# Reshaping a minibinder against a GNAT acetyltransferase domain

The target is an acetyltransferase (GNAT) domain-containing protein from Bacillota, possibly represented here by just one domain.

Target sequence: MEYNEFKISDDPSLINLDTIYEFLQKSYWANKRPKEKIRKSIENSLCYGVYHGEKQVGFARVITDYATMYYLADVFIDEEYRGNGIGKKLIEAIINSEDLKDLFGHLCTKDAHTLYEQYHFNRETEKVMIRQPDFLRNR

Starting minibinder, 64 residues: NAAAMKAMAAEFLRSLPEEEKPRFAERLREFMRRKGERITMPLLRTFLRYFARQVRRRRRRRQQ

Co-folded model of the target and the binder:
């Protein structure tokens, strides 16, 4: 997908680990994620990049079996490129893709509920169960 | 596990339309060059799935 001077692509050859590491260090949810875990997560996920020329300016990671559901994770746009609609176009490219458009979509967000509700992600309080890992429960 | 990865790529290659086989070989070589020696089975599967999507997109364009 292209939008103005930006390109959105799920081409795994274009993904740069160092760039994604820098993006996630600026996030509230993944700023302590080791680089090796980031690498492992990328190679086992469907990843999207946002490109301005040769520069990667955005990222999203989709965990999926390509058959029943997907989990949208690690959505990040470089701060210099926010406020121009590219984040919405990234979400649109993902949810409308041939691989995902007919699957159940899942995500968690701290503060972007209104954004995702525009794309019909609904808050669910009765069906969602979350299990914290032992190191968080035993503190 | 190089042998298993070679077998997977060879099977995928055989499944492609003949016109896509040279493009696949070129793209696989470029993918391997960019990723170096850190290619794993999951990463290879990700590339093969991506290439299959591109084949379907090119087919749809030709039918328009």
């Amino acid at each position: 997908m292209e939008y103005n001077e930006f390109k959105i692509s799920d081409d795994p050859s274009l993904i740069n680990l160092d760039t994604i590491y820098e993006f996630l260090q600026k996030s509230y949810w993944a700023n302590k994620r080791p680089k090796e875990k980031i690498r492992k997560s990328i190679e086992n996920s469907l990843c999207y990049g946002v490109y301005h020329g040769e520069k990667q300016v955005g990222f999203a990671r989709v965990i999926t079996d390509y058959a029943t559901m997907y989990y949208l994770a690690d959505v990040f746009i470089d701060e210099e490129y926010r406020g121009n609609g590219i984040g919405k176009k990234l979400i649109e490219a993902i949810i409308n893709s041939e691989d995902l458009k007919d699957l159940f979509g899942h995500l968690c967000t701290k503060d972007a509920h209104t954004l995702y509700e525009q794309y019909h992600f609904n808050r669910e309080t009765e069906k969602v169960m979350i299990r914290q890992p032992d190191f968080l429960r035993n503190r | 596990n190089a042998a298993a990865m070679k077998a997977m790529a060879a099977e995928f290659l055989r499944s492609l339309p003949e016109e896509e086989k040279p493009r696949f070989a070129e793209r696989l070589r470029e993918f391997m060059r960019r990723k170096g020696e850190r290619i794993t089975m999951p990463l290879l599967r990700t590339f093969l799935r991506y290439f299959a999507r591109q084949v379907r997109r090119r087919r749809r364009r030709r039918q328009q």

The site on the target centers on the helical residues P12 and S13, flanked by the acidic loop residues D10 and D11. Nearby lie E43 and N44 in another helix, and Y66 and D99 in loops. The binder meets this surface with helix 2, helix 3 and the loop between them.

All structures and binding effects described here are computed, and none has been measured. Each variant makes its substitutions in the binder, starting from the best design so far.

## 1. R49Q and R56S

In helix 3, binder R49 rests against target Y66, while R56 has no lasting contact. With R49Q and R56S, the binder is expected to bind about as tightly. Neither new residue engages the target, which suggests that the arginine's contact with Y66 is dispensable. The starting design stays.

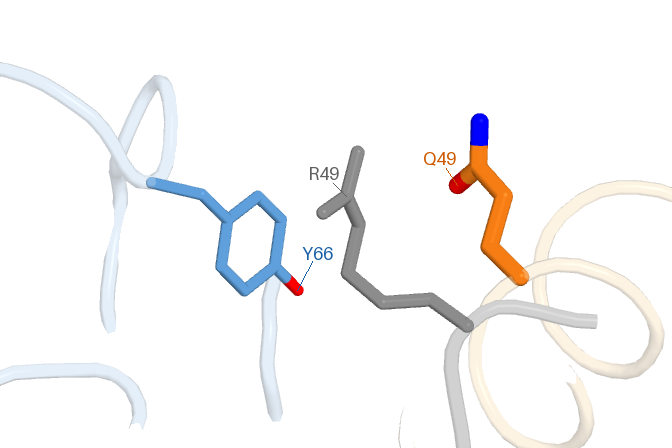
R49Q near target Y66, with the old side chain gray, the new one orange and the target's residues blue. Only one of the repeated predictions is pictured each time, with dashes for its possible hydrogen bonds; the description keeps to bonds found in a majority of the models.

## 2. R34F, P42L and R56Y

Binder R34 in helix 2 lies against target S13, P42 early in helix 3 meets target N44, and R56 is free. Relative to the starting design, this variant is predicted to bind far worse and is dropped. It cannot be placed reliably on the target, so contacts offer no explanation.

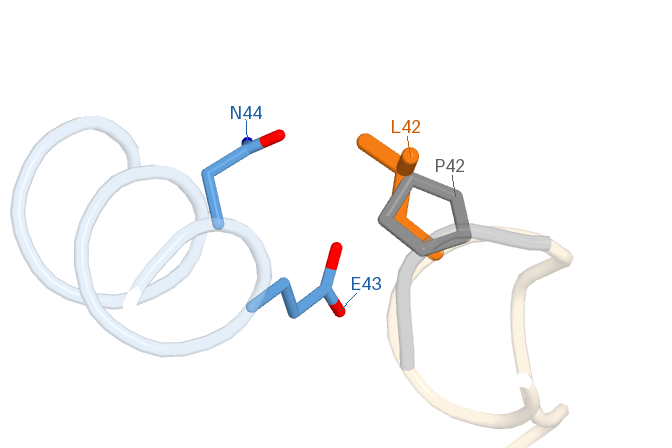
P42L beside target E43 and N44.

## 3. T46N and R49L

In helix 3, binder T46 touches target P12 and hydrogen-bonds to the backbone of target E43, while R49 meets target Y66. With T46N and R49L, the modelled hold on the target tightens, and both are carried forward.

N46 keeps the threonine's contacts and adds a hydrogen bond to the backbone of target S45. L49 still lies against Y66. An amide bridging backbone groups is a plausible source of the gain, though leucine may contribute.

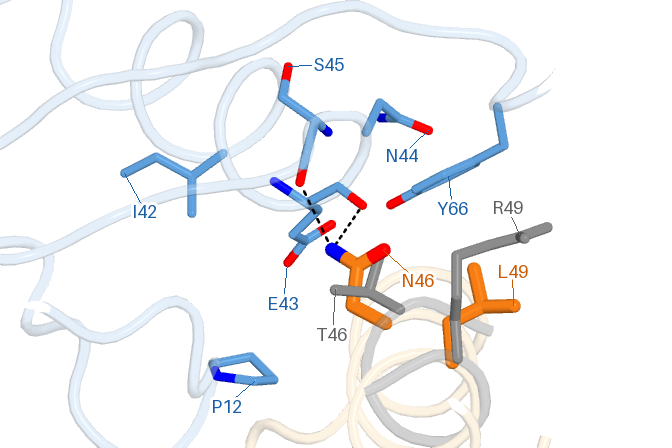
T46N and R49L with target P12, E43, S45 and Y66.

## 4. T40I, Y50H and R53N

Binder loop residue T40 hydrogen-bonds to target E43. In helix 3, Y50 covers target D10, D11 and P12, and R53 forms salt bridges with target D10 and D99. After these substitutions, the binder shows a large predicted loss in affinity, and they are discarded. No dependable complex emerges, but removing a hydroxyl, a broad ring and a positive charge could each matter on this acidic surface.

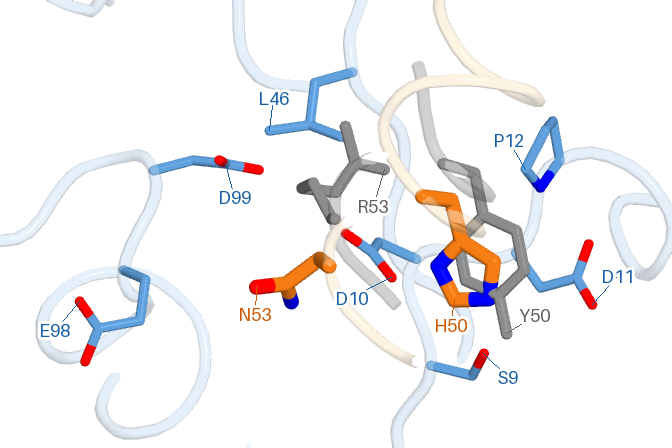
Y50H and R53N near target D10, D11, P12 and D99.

## 5. R34L, K35M and R56L

Binder R34 now touches target S13 and L14. Its neighbor K35 hydrogen-bonds to the target backbone at P12 and I15, and R56 pairs with target D99. Here's the takeaway for this variant: predicted binding deteriorates, so it is set aside.

L34 and M35 touch only target S13. L56 loses the salt bridge, although binder R57 takes it over. The loss may reflect the inability of hydrophobic side chains to satisfy exposed backbone groups.

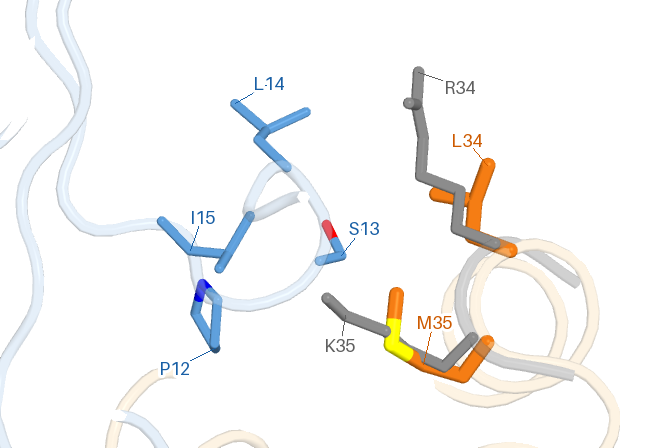
K35M and R34L against target P12, S13, L14 and I15.

## 6. K35Q and R57Q

Binder K35 bonds to the backbone of target P12 and I15, while R57 in helix 3 has no regular partner. With K35Q and R57Q, the binder is expected to bind more tightly, making this the best design so far.

Q35 hydrogen-bonds to the backbone of target S13 and I15, Q57 grazes target E98, and binder F31 settles against target P12. A neutral amide may supply backbone bonds without the cost of stripping water from a charge, though its effect is not isolated.

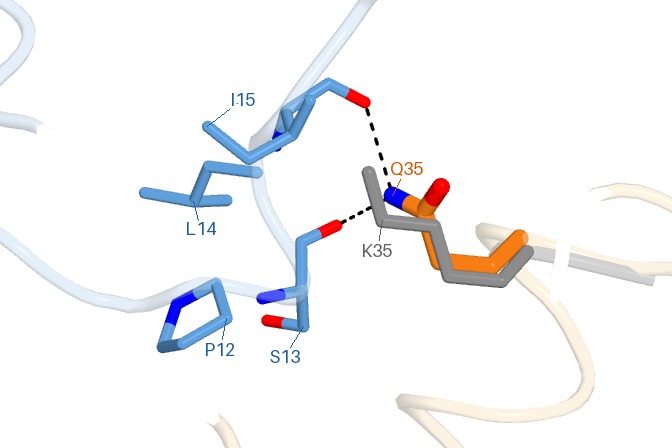
K35Q against target P12, S13, L14 and I15.

## 7. A25M and P42F

Binder A25 in helix 2 makes no sustained contact, and P42 now leans on target E43. Relative to the best design so far, this pair is predicted to bind far worse and is not kept. The binder's placement is uncertain. A bulky ring may fit poorly where proline sat, or methionine may disturb the fold.

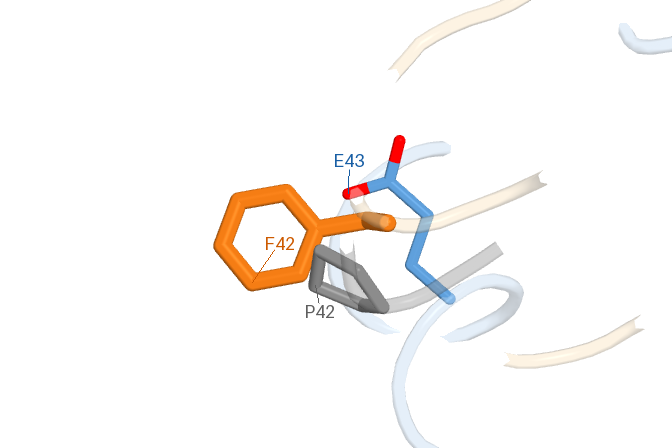
P42F next to target E43.

## 8. F47M, Y50H and Q57M

Along helix 3, binder F47 brushes target P12, Y50 spans target D10 to P12, and Q57 skims target E98. With these substitutions, the computed hold loosens sharply, and variant 6 remains in place.

H50 hydrogen-bonds to target D10, M47 still brushes P12, and M57 rests on E98. Elsewhere, binder R53 loses its salt bridge to D10 and F31 leaves P12. The new hydrogen bond apparently cannot offset the smaller rings and lost contacts.

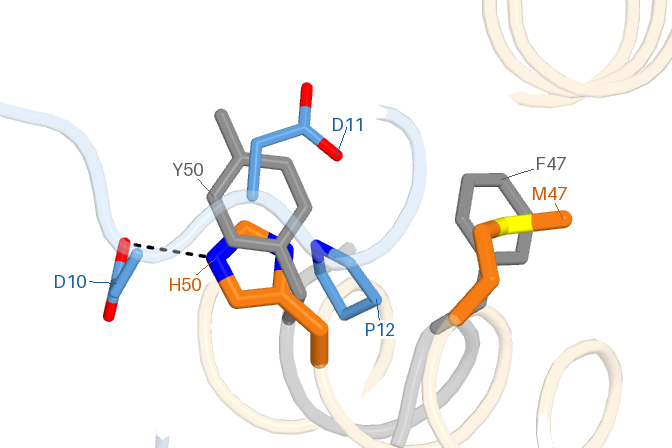
Y50H and F47M with target D10, D11 and P12.

## 9. R34L and R38L

Binder R34 contacts target S13 and L14, and loop residue R38 just reaches target D18. After both become leucine, the binder shows a predicted loss in affinity, and neither is retained.

L34 keeps only S13, while L38 lies against target R39 and E43. Binder N46 gains hydrogen bonds, but T40 loses its bond to target E43 and P42 loses its contact there. The new loop packing may come at the expense of more useful interactions.

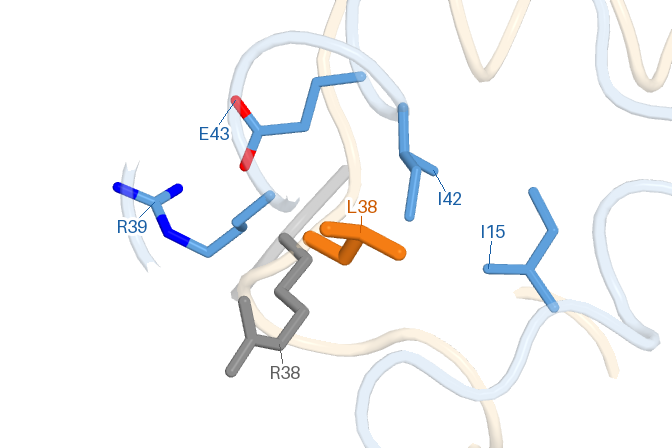
R38L near target R39 and E43, with the old binder laid onto the new pose.

## 10. Y50W and Q54K

Binder Y50 lies across target D10, D11 and P12, while Q54, a helical turn along, has no stable contact. Here's the takeaway for Y50W and Q54K: predicted binding improves, and both are adopted.

W50 covers the same patch and hydrogen-bonds to target D10, with which K54 forms a salt bridge. Binder R53 also gains a hydrogen bond to target Y66. The broad indole with its NH donor and the added positive charge both plausibly suit this acidic loop.

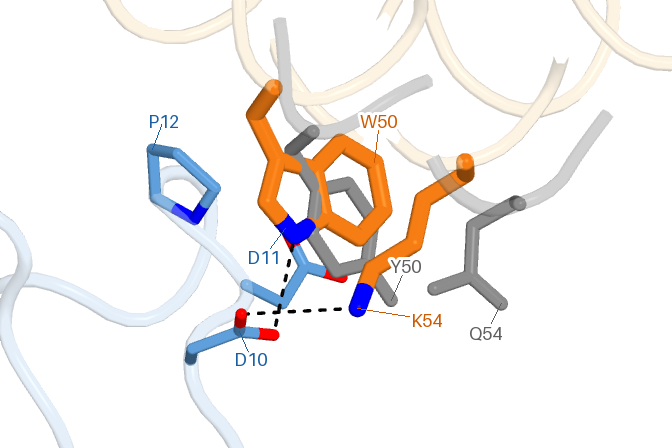
Y50W and Q54K with target D10, D11 and P12.

## 11. K21R, R27Q and L43W

In helix 2, binder K21 has no target partner and R27 forms a salt bridge with target D11. In helix 3, L43 only grazes target I15. With these substitutions, the modelled hold tightens, giving a new best design so far.

W43 nestles against target P12, I15, I42 and E43, while R21 and Q27 make no lasting contact. Binder Q35 and N46 gain backbone hydrogen bonds, and F31 returns to P12. The indole probably fills space that leucine left open, outweighing the lost salt bridge, although the other substitutions could contribute.

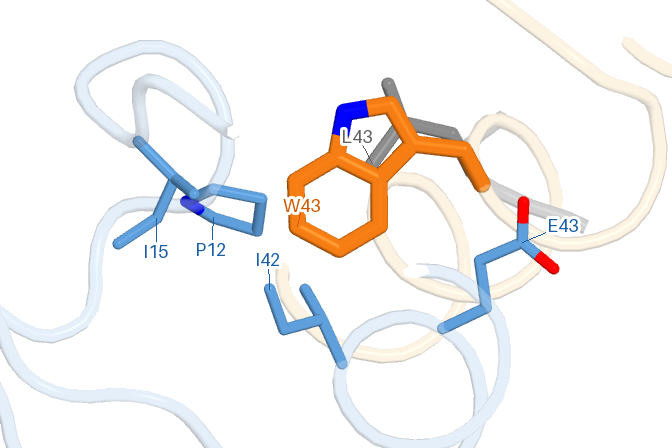
L43W among target P12, I15, I42 and E43.

## 12. P42Y and W50N

Binder P42 touches target E43. W50 covers target D10 to P12 and bonds to both the side chain and backbone of D10. With P42Y and W50N, the binder is expected to bind far less tightly, so the pair is dropped. There is no trustworthy arrangement to inspect, and losing either the indole or the proline could be responsible.

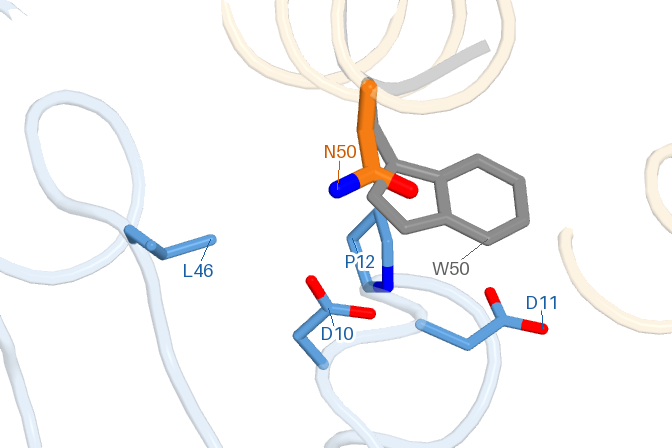
W50N near target D10, D11, P12 and L46.

## 13. W43R and F47L

Binder W43 sits among target P12, I15, I42 and E43, and F47 lightly touches P12. Relative to the best design so far, this variant is predicted to bind far worse and is discarded.

R43 hydrogen-bonds to the backbone of target P12 and I15, and L47 meets target P12 and S13. The contact with target I42 disappears, however, and binder F31 and R34 lose packing. A flexible, charged side chain seems a poor replacement for a ring in this partly hydrophobic spot.

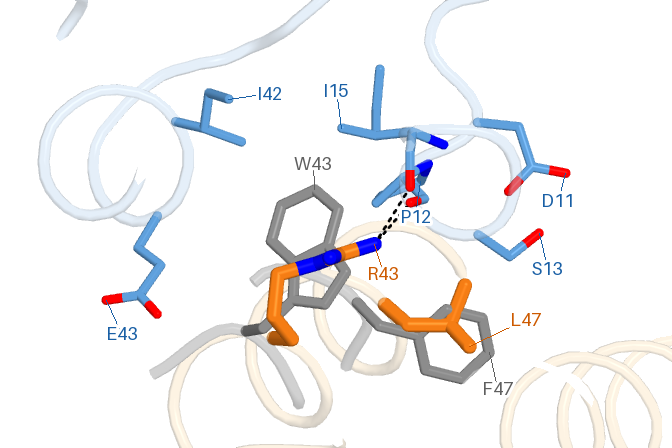
W43R and F47L with target P12, S13, I15, I42 and E43.

## 14. R34H and R61H

Binder R34 lies along target S13 and L14 and now forms a salt bridge with target E54. Late in helix 3, R61 pairs with target E98. After both become histidine, the computed affinity falls steeply, and the arginines stay.

H34 keeps the packing but not the salt bridge, and H61 scarcely reaches E98. Histidine is shorter and mostly neutral, so lost charge pairing is the likely cause.

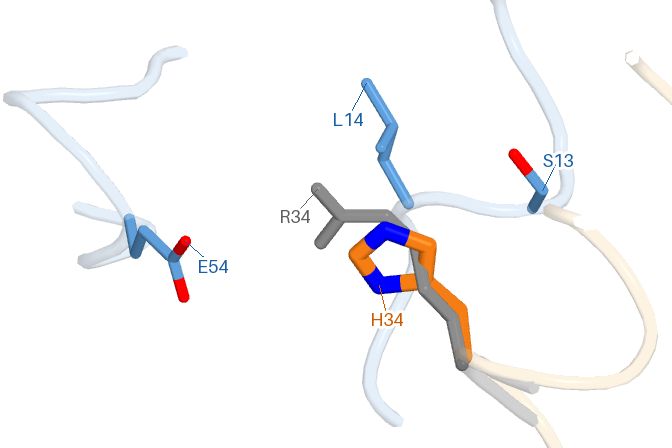
R34H with target S13, L14 and E54.

## 15. E37P and W50Y

Binder loop residue E37 has no persistent contact, whereas W50 bonds to target D10 and covers D11 and P12. Here's the takeaway for E37P and W50Y: predicted binding deteriorates greatly, and neither is kept. No clear binding geometry emerges. Proline might distort the loop, and tyrosine might fail to replace the indole's bonds.

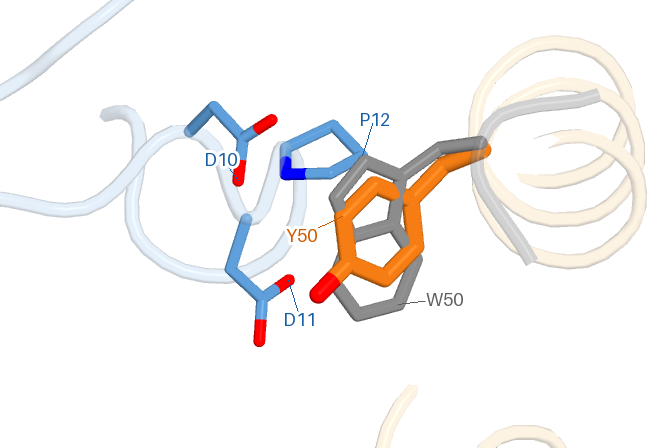
W50Y beside target D10, D11 and P12.

## 16. K6M, Q35R and W50Y

Binder K6 in helix 1 does not engage the target. Q35 bonds to the backbone of target P12, S13 and I15, and W50 to target D10. With these substitutions, the binder is expected to bind much less tightly, so variant 11 stands.

M6 stays uninvolved, R35 misses the S13 bond, and Y50 covers the same patch without hydrogen bonds. Binder F31 and W43 also slip off target P12. The geometry of the donors at 35 and 50 probably matters, though their effects cannot be separated.

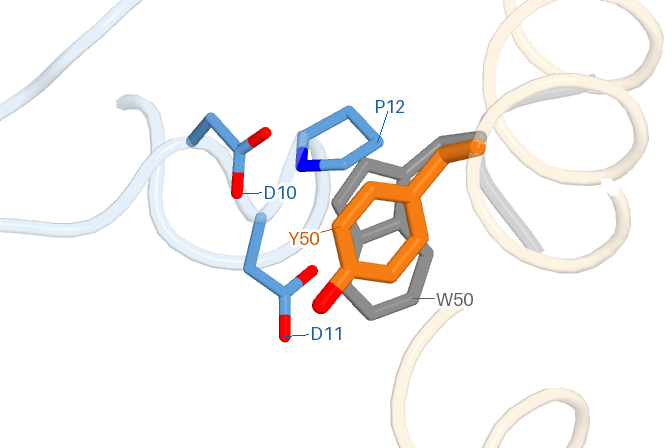
W50Y over target D10, D11 and P12.

## 17. W43L, N46Q and K54Q

Binder W43 lies between target P12, I15, I42 and E43, N46 bonds to the backbone of target E43 and S45, and K54 pairs with target D10. Relative to the best design so far, this variant is predicted to bind far worse and is set aside.

L43 makes only glancing contacts, Q46 bonds to E43 but not S45, and Q54 loses the salt bridge. Reduced packing, hydrogen bonding and charge pairing may all contribute.

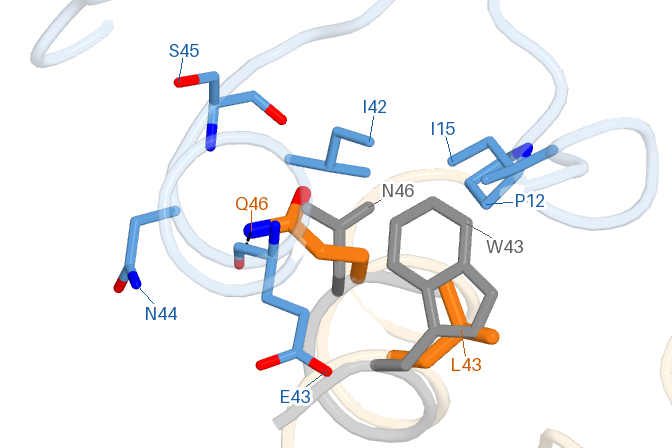
N46Q and W43L with target P12, I15, I42, E43 and S45.

## 18. N46Q and Q57K

Binder N46 bridges the backbone of target E43 and S45, while Q57 touches target E98 and hydrogen-bonds to target D99. With N46Q and Q57K, the modelled hold loosens, and the pair is not adopted.

Q46 again misses S45, and K57 touches E98 without bonding to D99. Binder K54 and R61 lose their salt bridges too. The longer amide may shift helix 3, and the extra positive charge does not appear to compensate.

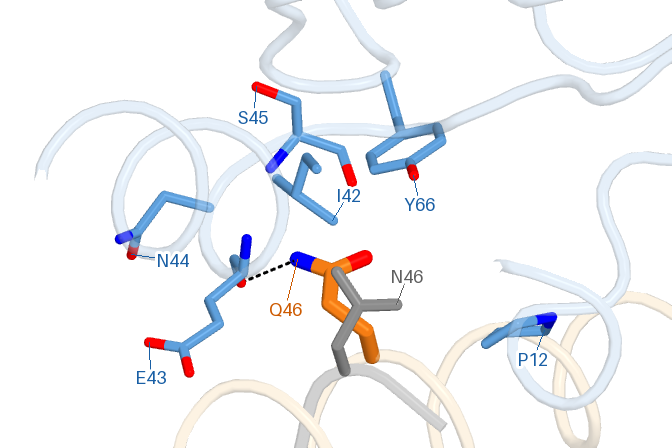
N46Q near target P12, E43, S45 and Y66.

## What this target wants from a binder

The best design overall is variant 11, which carries K21R, R27Q, K35Q, L43W, T46N, R49L, Y50W, Q54K and R57Q. It is predicted to bind far better than the start, and its interface is modelled with confidence.

Final sequence: NAAAMKAMAAEFLRSLPEEERPRFAEQLREFMRRQGERITMPWLRNFLLWFARKVRQRRRRRQQ

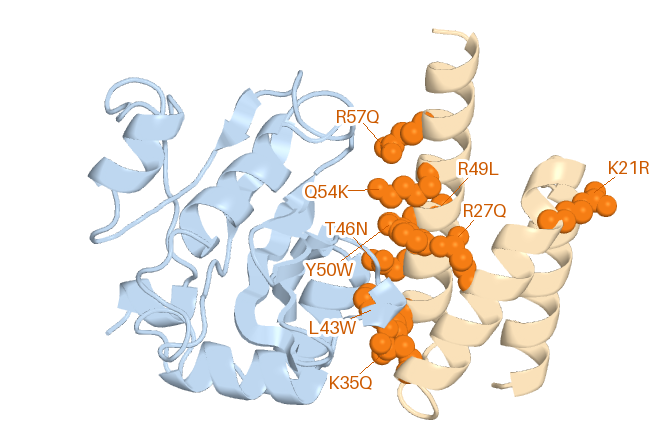
The whole final complex, with the target pale blue, the binder pale orange and the side chains that differ from the start as orange spheres.

Because substitutions always come in groups, the preference at each position is an inference. The predictions favor large aromatic side chains around target P12: binder W43 toward target I15 and I42, W50 over target D10 and D11, and F31 beside target S13. They also favor neutral amides of matching length against exposed backbone, with glutamine at binder position 35 and asparagine at 46.

Around this center, they favor positive side chains that reach an acidic partner: binder R34 with target E54, R53 with D99, K54 with D10, and R60 and R61 with E98. Binder T40 and Q57 add hydrogen bonds to target E43 and D99, respectively, and the compact binder P42 rests on E43.

The predictions disfavor variants that shrink either tryptophan, lengthen N46, put a bulky residue in place of P42, or trade R34 for a hydrophobic or mostly neutral side chain.